Side-chain swaps in a minibinder for a DUF6916 protein

The target is a DUF6916 domain-containing protein from Gammaproteobacteria. The site spans several beta strands and their neighboring loops, mixing hydrophobic patches with charged and polar side chains.

Target sequence: MPDLSTLTQEQFEACLMQPFQIDLGDDGPLELLLTEANKRGSFDPGFQKRHPFSLIFRGPMEPILPQMTYTLRHAELGELGIFLVPVGPDQAGMCYEAAFT

Starting binder, 67 residues: SSRALADLNLYLPLSFIKGEDPEIDEDNPDVRIALAAIEGDLDGFDVDVEVEETDRFITYYVTIRRN

Predicted starting complex, target first:
């Protein structure tokens, strides 16, 4: 899998509102939409290579994905191993946060 | 994002469904560090834990920095 430490917030901002697919095996693919990319925490360039950011993905209200690492596929970014954390629903679906430190 | 412990500036949310046993990937070292921070077991670092509670979820937003 690609090294996530080299991806930038700007690369994901170019993909806002675009679909990502998760292959759940026998349960079939699940589609997530990338809805937000936000700066998080603080940045110390003596110790960090990029300002930390997080992404919000929105999927169906059910099933709720347990928090673990999933392979997400995107048409331009390819396959990414991303740890997703369910952070609860909004009015349109279930939301998940992915942190990039 | 998995990182060596020495990288020290970690931001990670962890979420737990109320009334259910947690399902969490404890093989992920960032998850283990964040859990230790939540439990107050991480000495030697600056730790900030913000808690958000909804009807179904308790989410811990964990930030860890070298002090």
């Amino acid at each position: 899998m690609p090294d996530l430490s080299t991806l930038t917030q700007e690369q994901f901002e170019a993909c806002l509102m675009q679909p990502f697919q998760i292959d759940l095996g026998d349960d079939g693919p699940l589609e997530l939409l990338l809805t937000e990319a936000n700066k998080r925490g603080s940045f110390d360039p003596g110790f960090q290579k990029r300002h930390p950011f997080s992404l919000i993905f929105r999927g169906p209200m059910e099933p709720i994905l347990p928090q673990m690492t999933y392979t997400l596929r995107h048409a331009e970014l390819g396959e990414l191993g991303i740890f997703l954390v369910p952070v609860g629903p909004d009015q349109a679906g279930m939301c998940y946060e992915a942190a990039f430190t | 994002s998995s990182r060596a412990l020495a990288d020290l500036n970690l931001y990670l949310p962890l979420s737990f469904i109320k009334g259910e046993d947690p399902e969490i990937d404890e093989d992920n070292p960032d998850v283990r560090i964040a859990l230790a921070a939540i439990e107050g077991d991480l000495d030697g670092f600056d730790v900030d834990v913000e808690v958000e509670e909804t009807d179904r979820f308790i989410t811990y937003y964990v930030t860890i920095r070298r002090n």

Every structure and binding effect described here is computed rather than measured. Each step makes several swaps in the incumbent, the best binder so far, and these carry forward only if the variant comes out ahead. At the start, the binder's first strand supplies most of the contacts.

Problem: What does N9D+Y11K+R56D do to the starting design?

Solution: It is expected to reduce affinity sharply. In the incumbent, binder Asn9 touches target Gln48, binder Tyr11 lies against target Arg40, Glu97 and Ala99, and binder Arg56 forms a salt bridge with target Glu62. The variant has no reliable pose, but losing the ring and reversing a paired charge are both plausible costs.

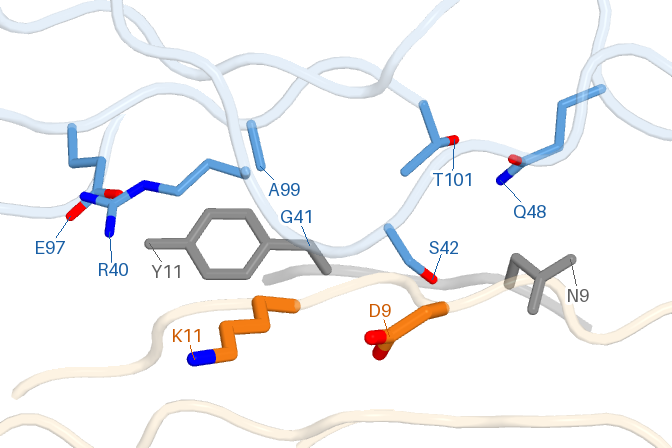
Y11K and N9D near target Arg40, Gln48 and Glu97, with old side chains gray, new ones orange and target residues blue. Throughout, dashed lines are the polar contacts of just the one model drawn; some don't hold up in repeat predictions, and the text doesn't count them.

Problem: How does Y11K+I38F fare?

Solution: It comes out far behind in the prediction and cannot be placed confidently. Binder Ile38, in the helix, has no stable target contact to lose. Suspicion falls on removing binder Tyr11 and its hydrogen bond to target Glu97, though a bulkier helix residue could also disturb the fold.

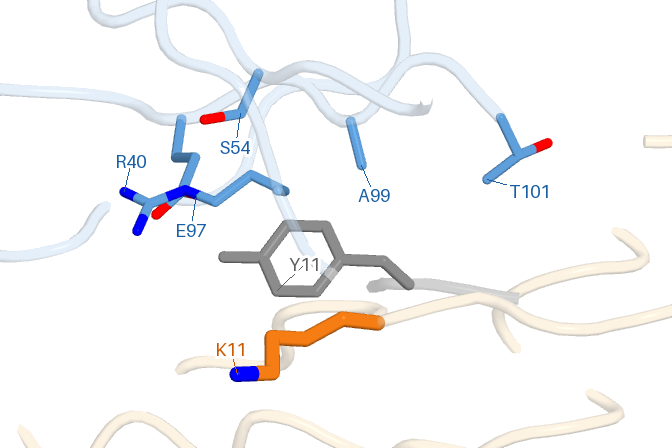
Y11K beside target Arg40, Glu97 and Ala99.

Problem: What happens with L12F+L14S, further along the first strand?

Solution: The pair is predicted to be strongly deleterious. Both binder leucines normally rest on target Phe83. One swap adds bulk and the other removes hydrophobic surface, which may spoil the fit around that ring, but there is no dependable pose to check.

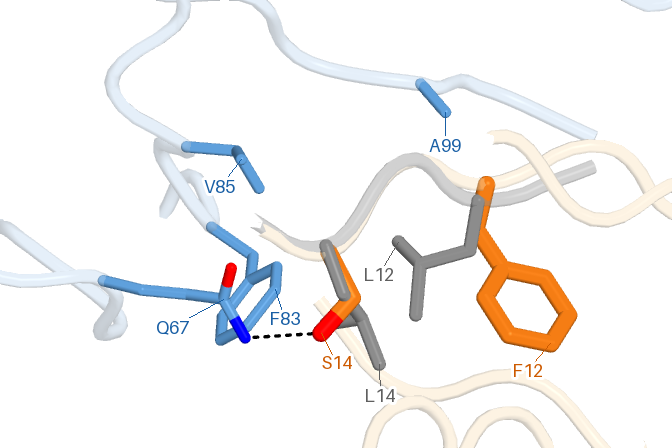
L12F and L14S near target Gln67, Phe83 and Val85.

Problem: What is the effect of S1W+N9S+L10R?

Solution: This step is expected to reduce affinity. Binder Ser9 only grazes target Gln48, where asparagine packs, perhaps because serine is shorter. Binder Trp1 finds no lasting partner, and Arg10, like the leucine it replaces, just brushes target Thr101. The strand also loses packing against target Phe83 and Pro86 and a backbone hydrogen bond to Thr101.

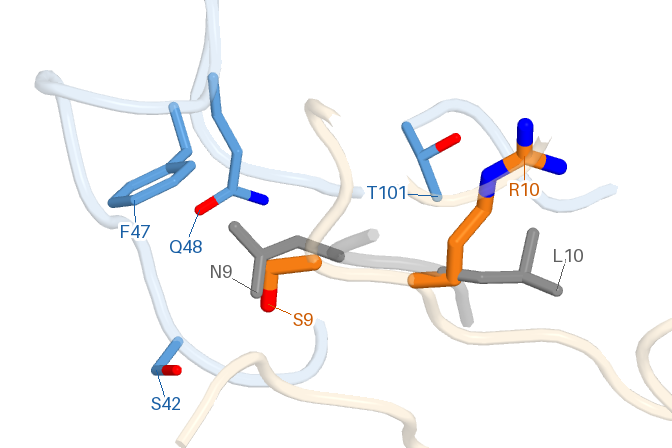
N9S and L10R with target Ser42, Gln48 and Thr101.

Problem: Where does Y11K+P13R+I24Y land?

Solution: Far behind in the prediction, with no trustworthy pose. Besides the tyrosine, it removes binder Pro13, which sits on target Val85 and Glu97, and binder Ile24, which touches target Gln67. Two new positive charges near target Arg40 may be unwelcome, even with Glu97 nearby.

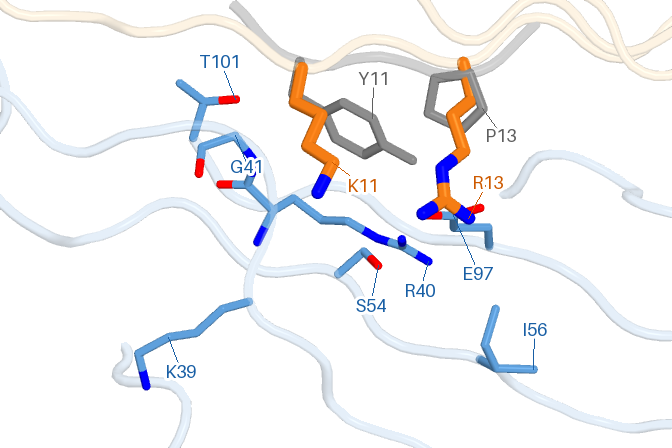
P13R and Y11K laid onto the incumbent's pose, near target Lys39, Arg40 and Glu97.

Problem: What does R3W+Y11E do?

Solution: It is predicted to be deleterious. Binder position 3 makes no steady contact either way. Binder Glu11 touches target Thr101 but gives up the tyrosine's contacts with target Arg40, Glu97 and Ala99, possibly because the two glutamates repel. Binder Tyr61 picks up a hydrogen bond to target Glu97, apparently too little to compensate.

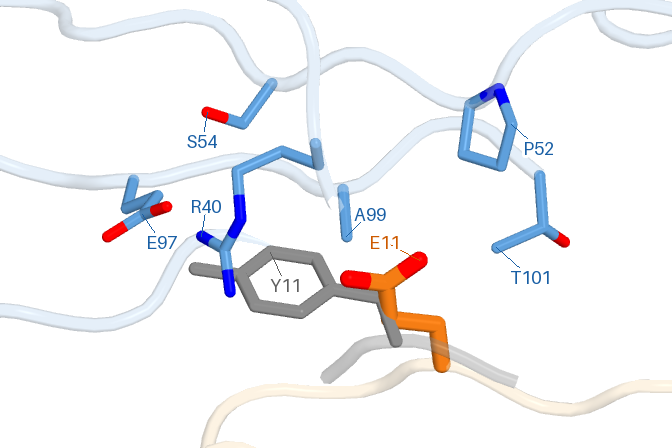
Y11E among target Arg40, Glu97 and Thr101.

Problem: How does D7L+L35F+V51E compare with the incumbent?

Solution: It comes out ahead in the prediction, and all three swaps carry forward. Binder Leu7 settles against target Phe47, a natural hydrophobic pairing where aspartate has no stable contact. Binder Glu26 also gains a hydrogen bond to target Thr69 and packing against Phe83, although binder Arg66 leaves target Phe47. Binder positions 35 and 51 stay off the interface, so any contribution from them is probably indirect.

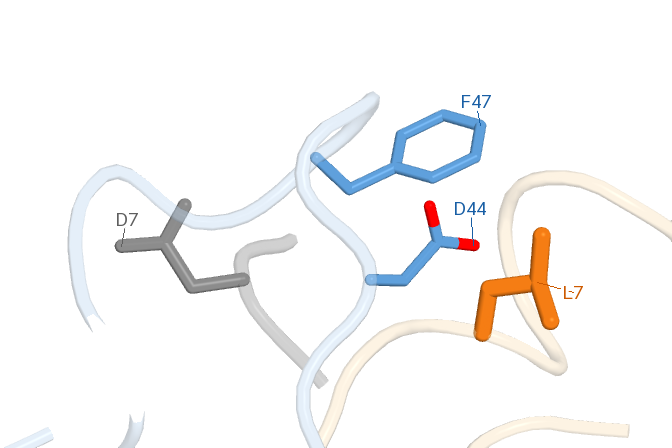
D7L near target Asp44 and Phe47, with the old binder laid onto the new pose.

Problem: What follows from L8F+F45A+F57M?

Solution: The set is expected to enhance affinity, and the variant becomes the incumbent. Binder Phe8 takes over from Leu7 against target Phe47, bringing two aromatic rings together. In the binder's third strand, Met57 keeps contact with target Pro86 but not Ile64. Binder Ala45 is off the interface, and Glu26 loses its recent contacts. The ring pairing may outweigh these losses, but its effect is not isolated.

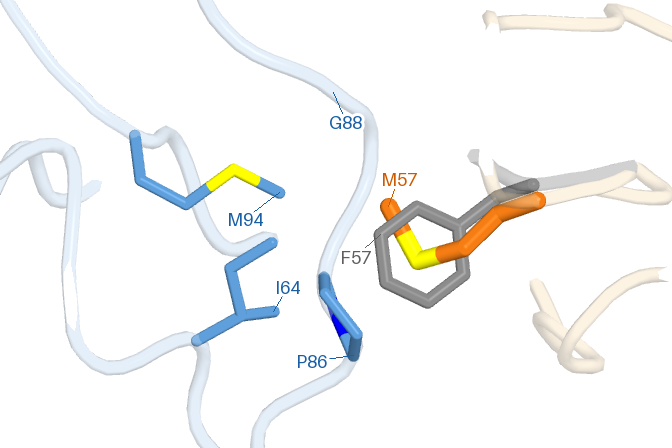
F57M with target Ile64, Pro86 and Met94.

Problem: How does Y11R+Y61V turn out?

Solution: A large reduction in affinity is predicted, and the pose becomes uncertain. Binder Tyr61 only skims target Val87 and Glu97, so binder Tyr11 looks like the greater loss. Arginine could in principle pair with target Glu97, but it would also sit near the positive Arg40.

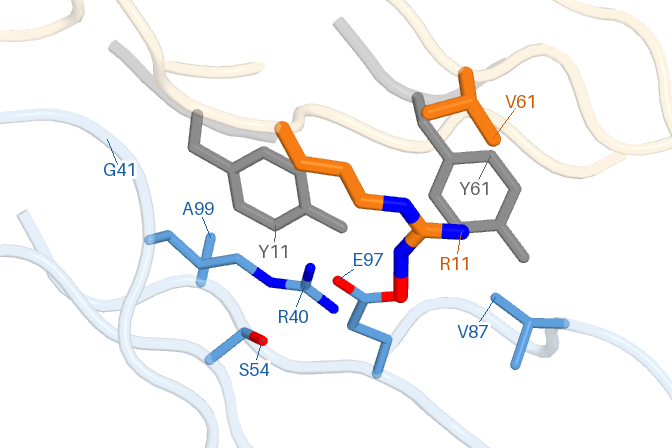
Y11R and Y61V near target Arg40, Val87 and Glu97.

Problem: What about F8Y+S15A+R56L?

Solution: It is predicted to be strongly deleterious, and each position loses something. Binder Tyr8 lets go of target Phe47. Binder Ala15 retains the backbone hydrogen bond to target Gln67 but, lacking serine's hydroxyl, loses the one to the backbone of target Pro86. Uncharged binder Leu56 gives up the salt bridge to target Glu62 and the packing against Ile64.

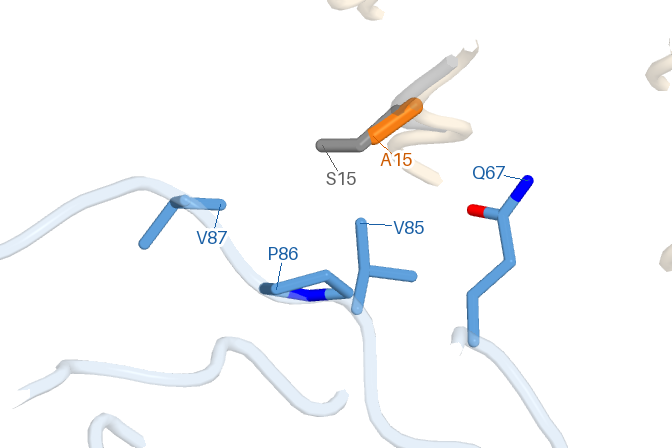
S15A beside target Gln67 and Pro86.

Problem: What comes of F8Y+Y11K+S15T?

Solution: The variant falls far behind in the prediction, and its pose shifts. Binder Thr15 has a hydroxyl and preserves serine's contacts, so the other swaps are likelier causes. Binder Tyr8 again misses target Phe47, binder Lys11 hardly reaches target Glu97, and binder Asn9 loses its hydrogen bonds to target Ser42 and Gln48.

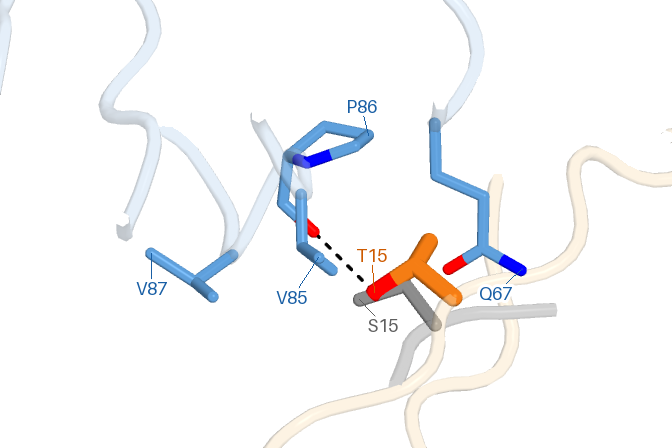
S15T beside target Gln67, Val85 and Pro86.

Problem: How does L7F+Y11E+R66H perform?

Solution: It is expected to reduce affinity greatly. Binder Phe7 reaches target Phe47, but binder Phe8 loses it, so one ring merely replaces another. Binder Glu11 makes only glancing contacts, and His66 drops the arginine's salt bridge to target Asp44 and its packing against Phe47.

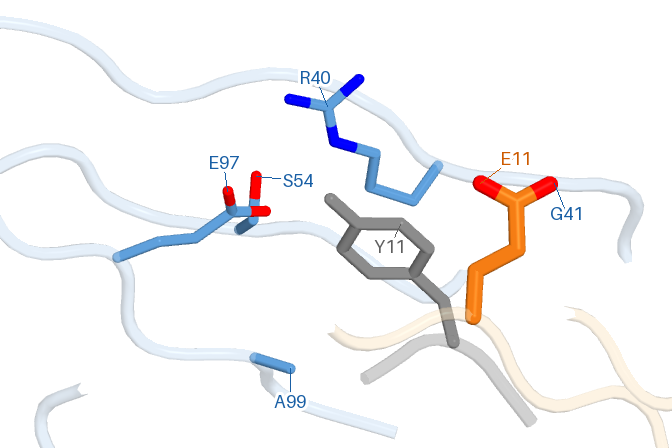
Y11E with target Arg40, Gly41, Glu97 and Ala99.

Problem: What does N9Y+L12Q do?

Solution: This pair is predicted to be beneficial and carries forward. Binder position 9 trades contacts with target Ser42 and Gln48 for packing against Arg40, Gly41 and Pro52, plus a hydrogen bond to the Gly41 backbone. A broad ring with a polar tip seems well suited to these loops. Binder Gln12 still leans on target Phe83. Nearby, binder Phe8 adds contacts with target Asp44 and Gln48, and binder Tyr11 with target Ser54.

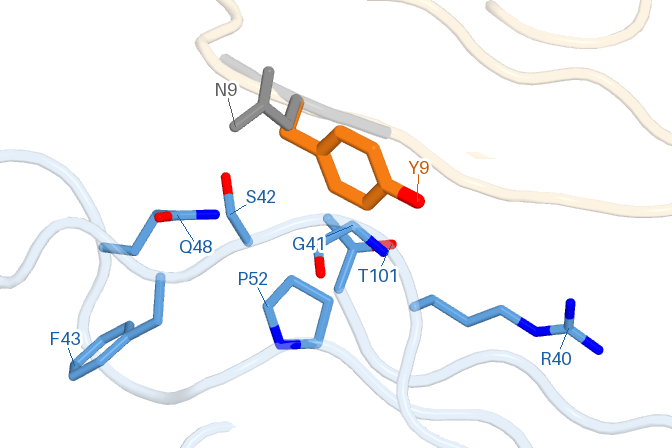
N9Y among target Arg40, Gly41, Gln48 and Pro52.

Problem: Where does F8W+L14V+R66V leave the design?

Solution: Behind the incumbent in the prediction. Binder Trp8 loses target Asp44, Phe47 and Gln48, perhaps because its double ring is too large. The shorter binder Val14 no longer reaches target Phe83, and binder Gln12 slips off it too. Binder Val66 gives up only a faint touch on target Phe47.

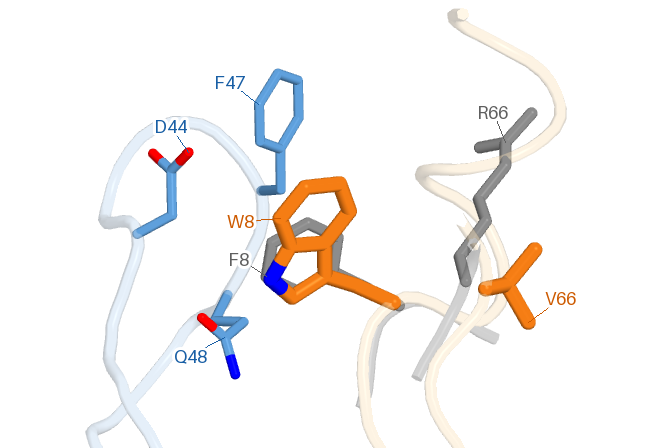
F8W and R66V near target Asp44, Phe47 and Gln48.

Problem: What is the result of Q12V+P13F+T59W?

Solution: The combination is predicted to be highly deleterious, with no reliable placement. In the incumbent, binder Gln12 and Pro13 cover target Phe83, Val85 and Glu97, while binder Thr59 skims target Pro86 and Val87. Two large rings in place of compact residues may crowd the interface, though the contacts cannot confirm it.

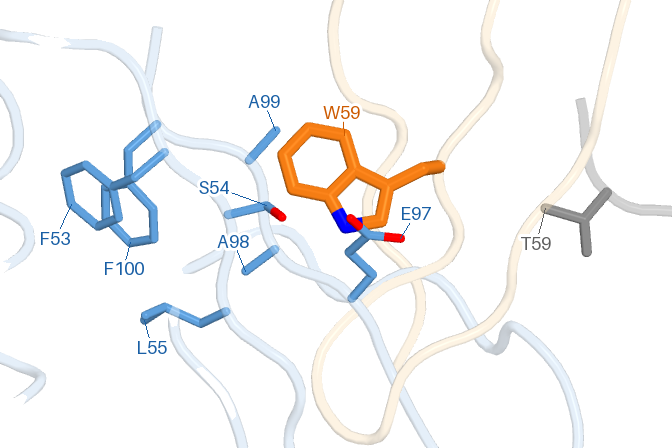
T59W laid onto the incumbent's pose, with target Ser54, Glu97 and Ala99.

Problem: How does F16Q+E26Q+V31I fare?

Solution: Affinity is expected to drop steeply. Binder Gln26 loses glutamate's packing against target Met68 and Phe83 and both hydrogen bonds to Thr69, which may prefer a carboxylate partner. Binder Ile31 keeps valine's contact with target Phe83, but the pose shifts and binder Phe8 loses its three partners. Binder Phe16 only grazes target Gln67, so replacing it might act through the fold.

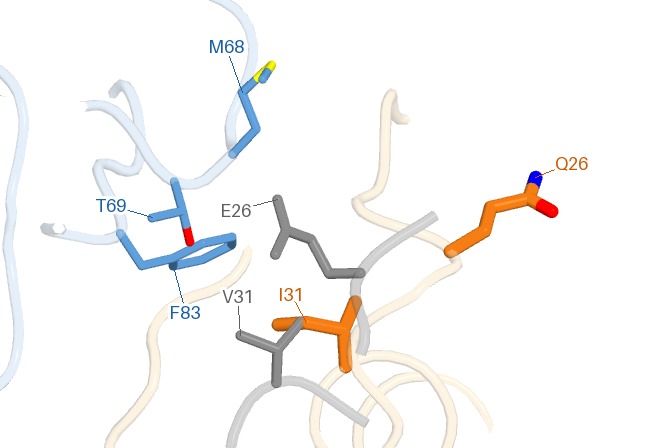
E26Q and V31I with target Met68, Thr69 and Phe83.

Problem: What happens with Y11W+S15H+M57L?

Solution: It comes out far behind in the prediction, without a credible pose. At binder position 11, tryptophan is aromatic but lacks tyrosine's hydroxyl for bonding to target Glu97. Histidine may be too bulky where binder Ser15 meets target Pro86, which binder Met57 also touches. These effects cannot be separated.

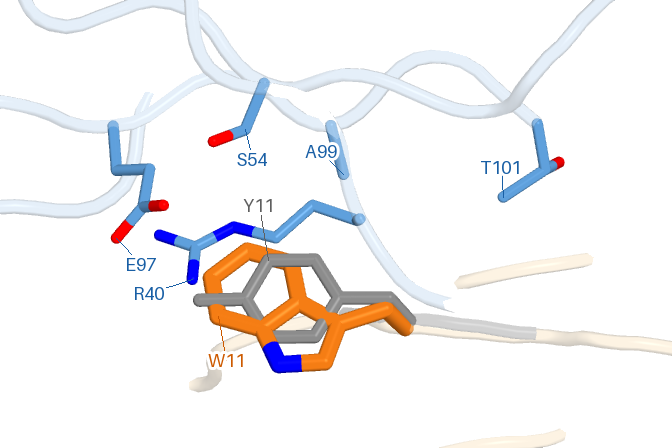
Y11W among target Arg40, Ser54, Glu97 and Ala99.

The best design is the incumbent left by the N9Y+L12Q step. It carries D7L+L8F+N9Y+L12Q+L35F+F45A+V51E+F57M and comes out far ahead of the start in the prediction, with a confidently modelled interface.

Final binder: SSRALALFYLYQPLSFIKGEDPEIDEDNPDVRIAFAAIEGDLDGADVDVEEEETDRMITYYVTIRRN

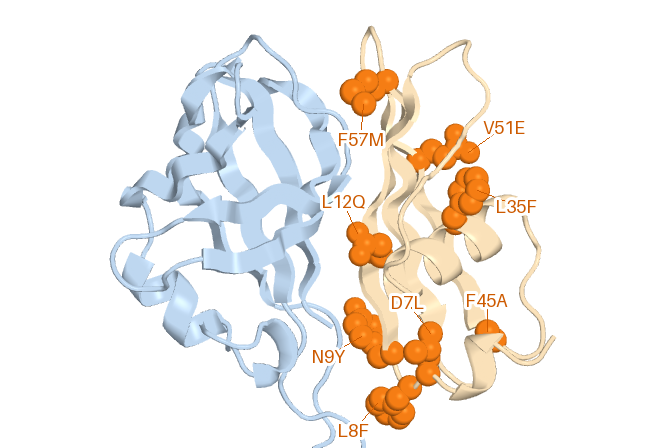
The final complex, with the target pale blue, the binder pale orange and side chains that differ from the start as orange spheres.

For this target, the predictions favor three aromatic residues where the binder's first strand begins. Phe8 meets target Asp44, Phe47 and Gln48. Tyr9 covers target Arg40, Gly41 and Pro52. Tyr11 lies across target Arg40, Ser54 and Ala99 and hydrogen-bonds to Glu97. Since the swaps come in groups, each individual preference is an inference.

Further along, the predictions favor a compact binder Pro13 against target Val85, and a small hydroxyl side chain at binder position 15 for the backbone of target Pro86. Binder Leu14 and Val31 give target Phe83 hydrophobic cover, joined by leucine or glutamine at binder position 12. Around the edge, binder Glu26 bonds to target Thr69, binder Arg56 pairs with target Glu62, and binder Met57 rests on target Pro86.

The binder changes to avoid are those found only in variants predicted to be worse, chiefly a charge or tryptophan at position 11, tyrosine or tryptophan at 8, bulky residues at 13 or 15, shorter ones at 14, and loss of the charges at 26 or 56.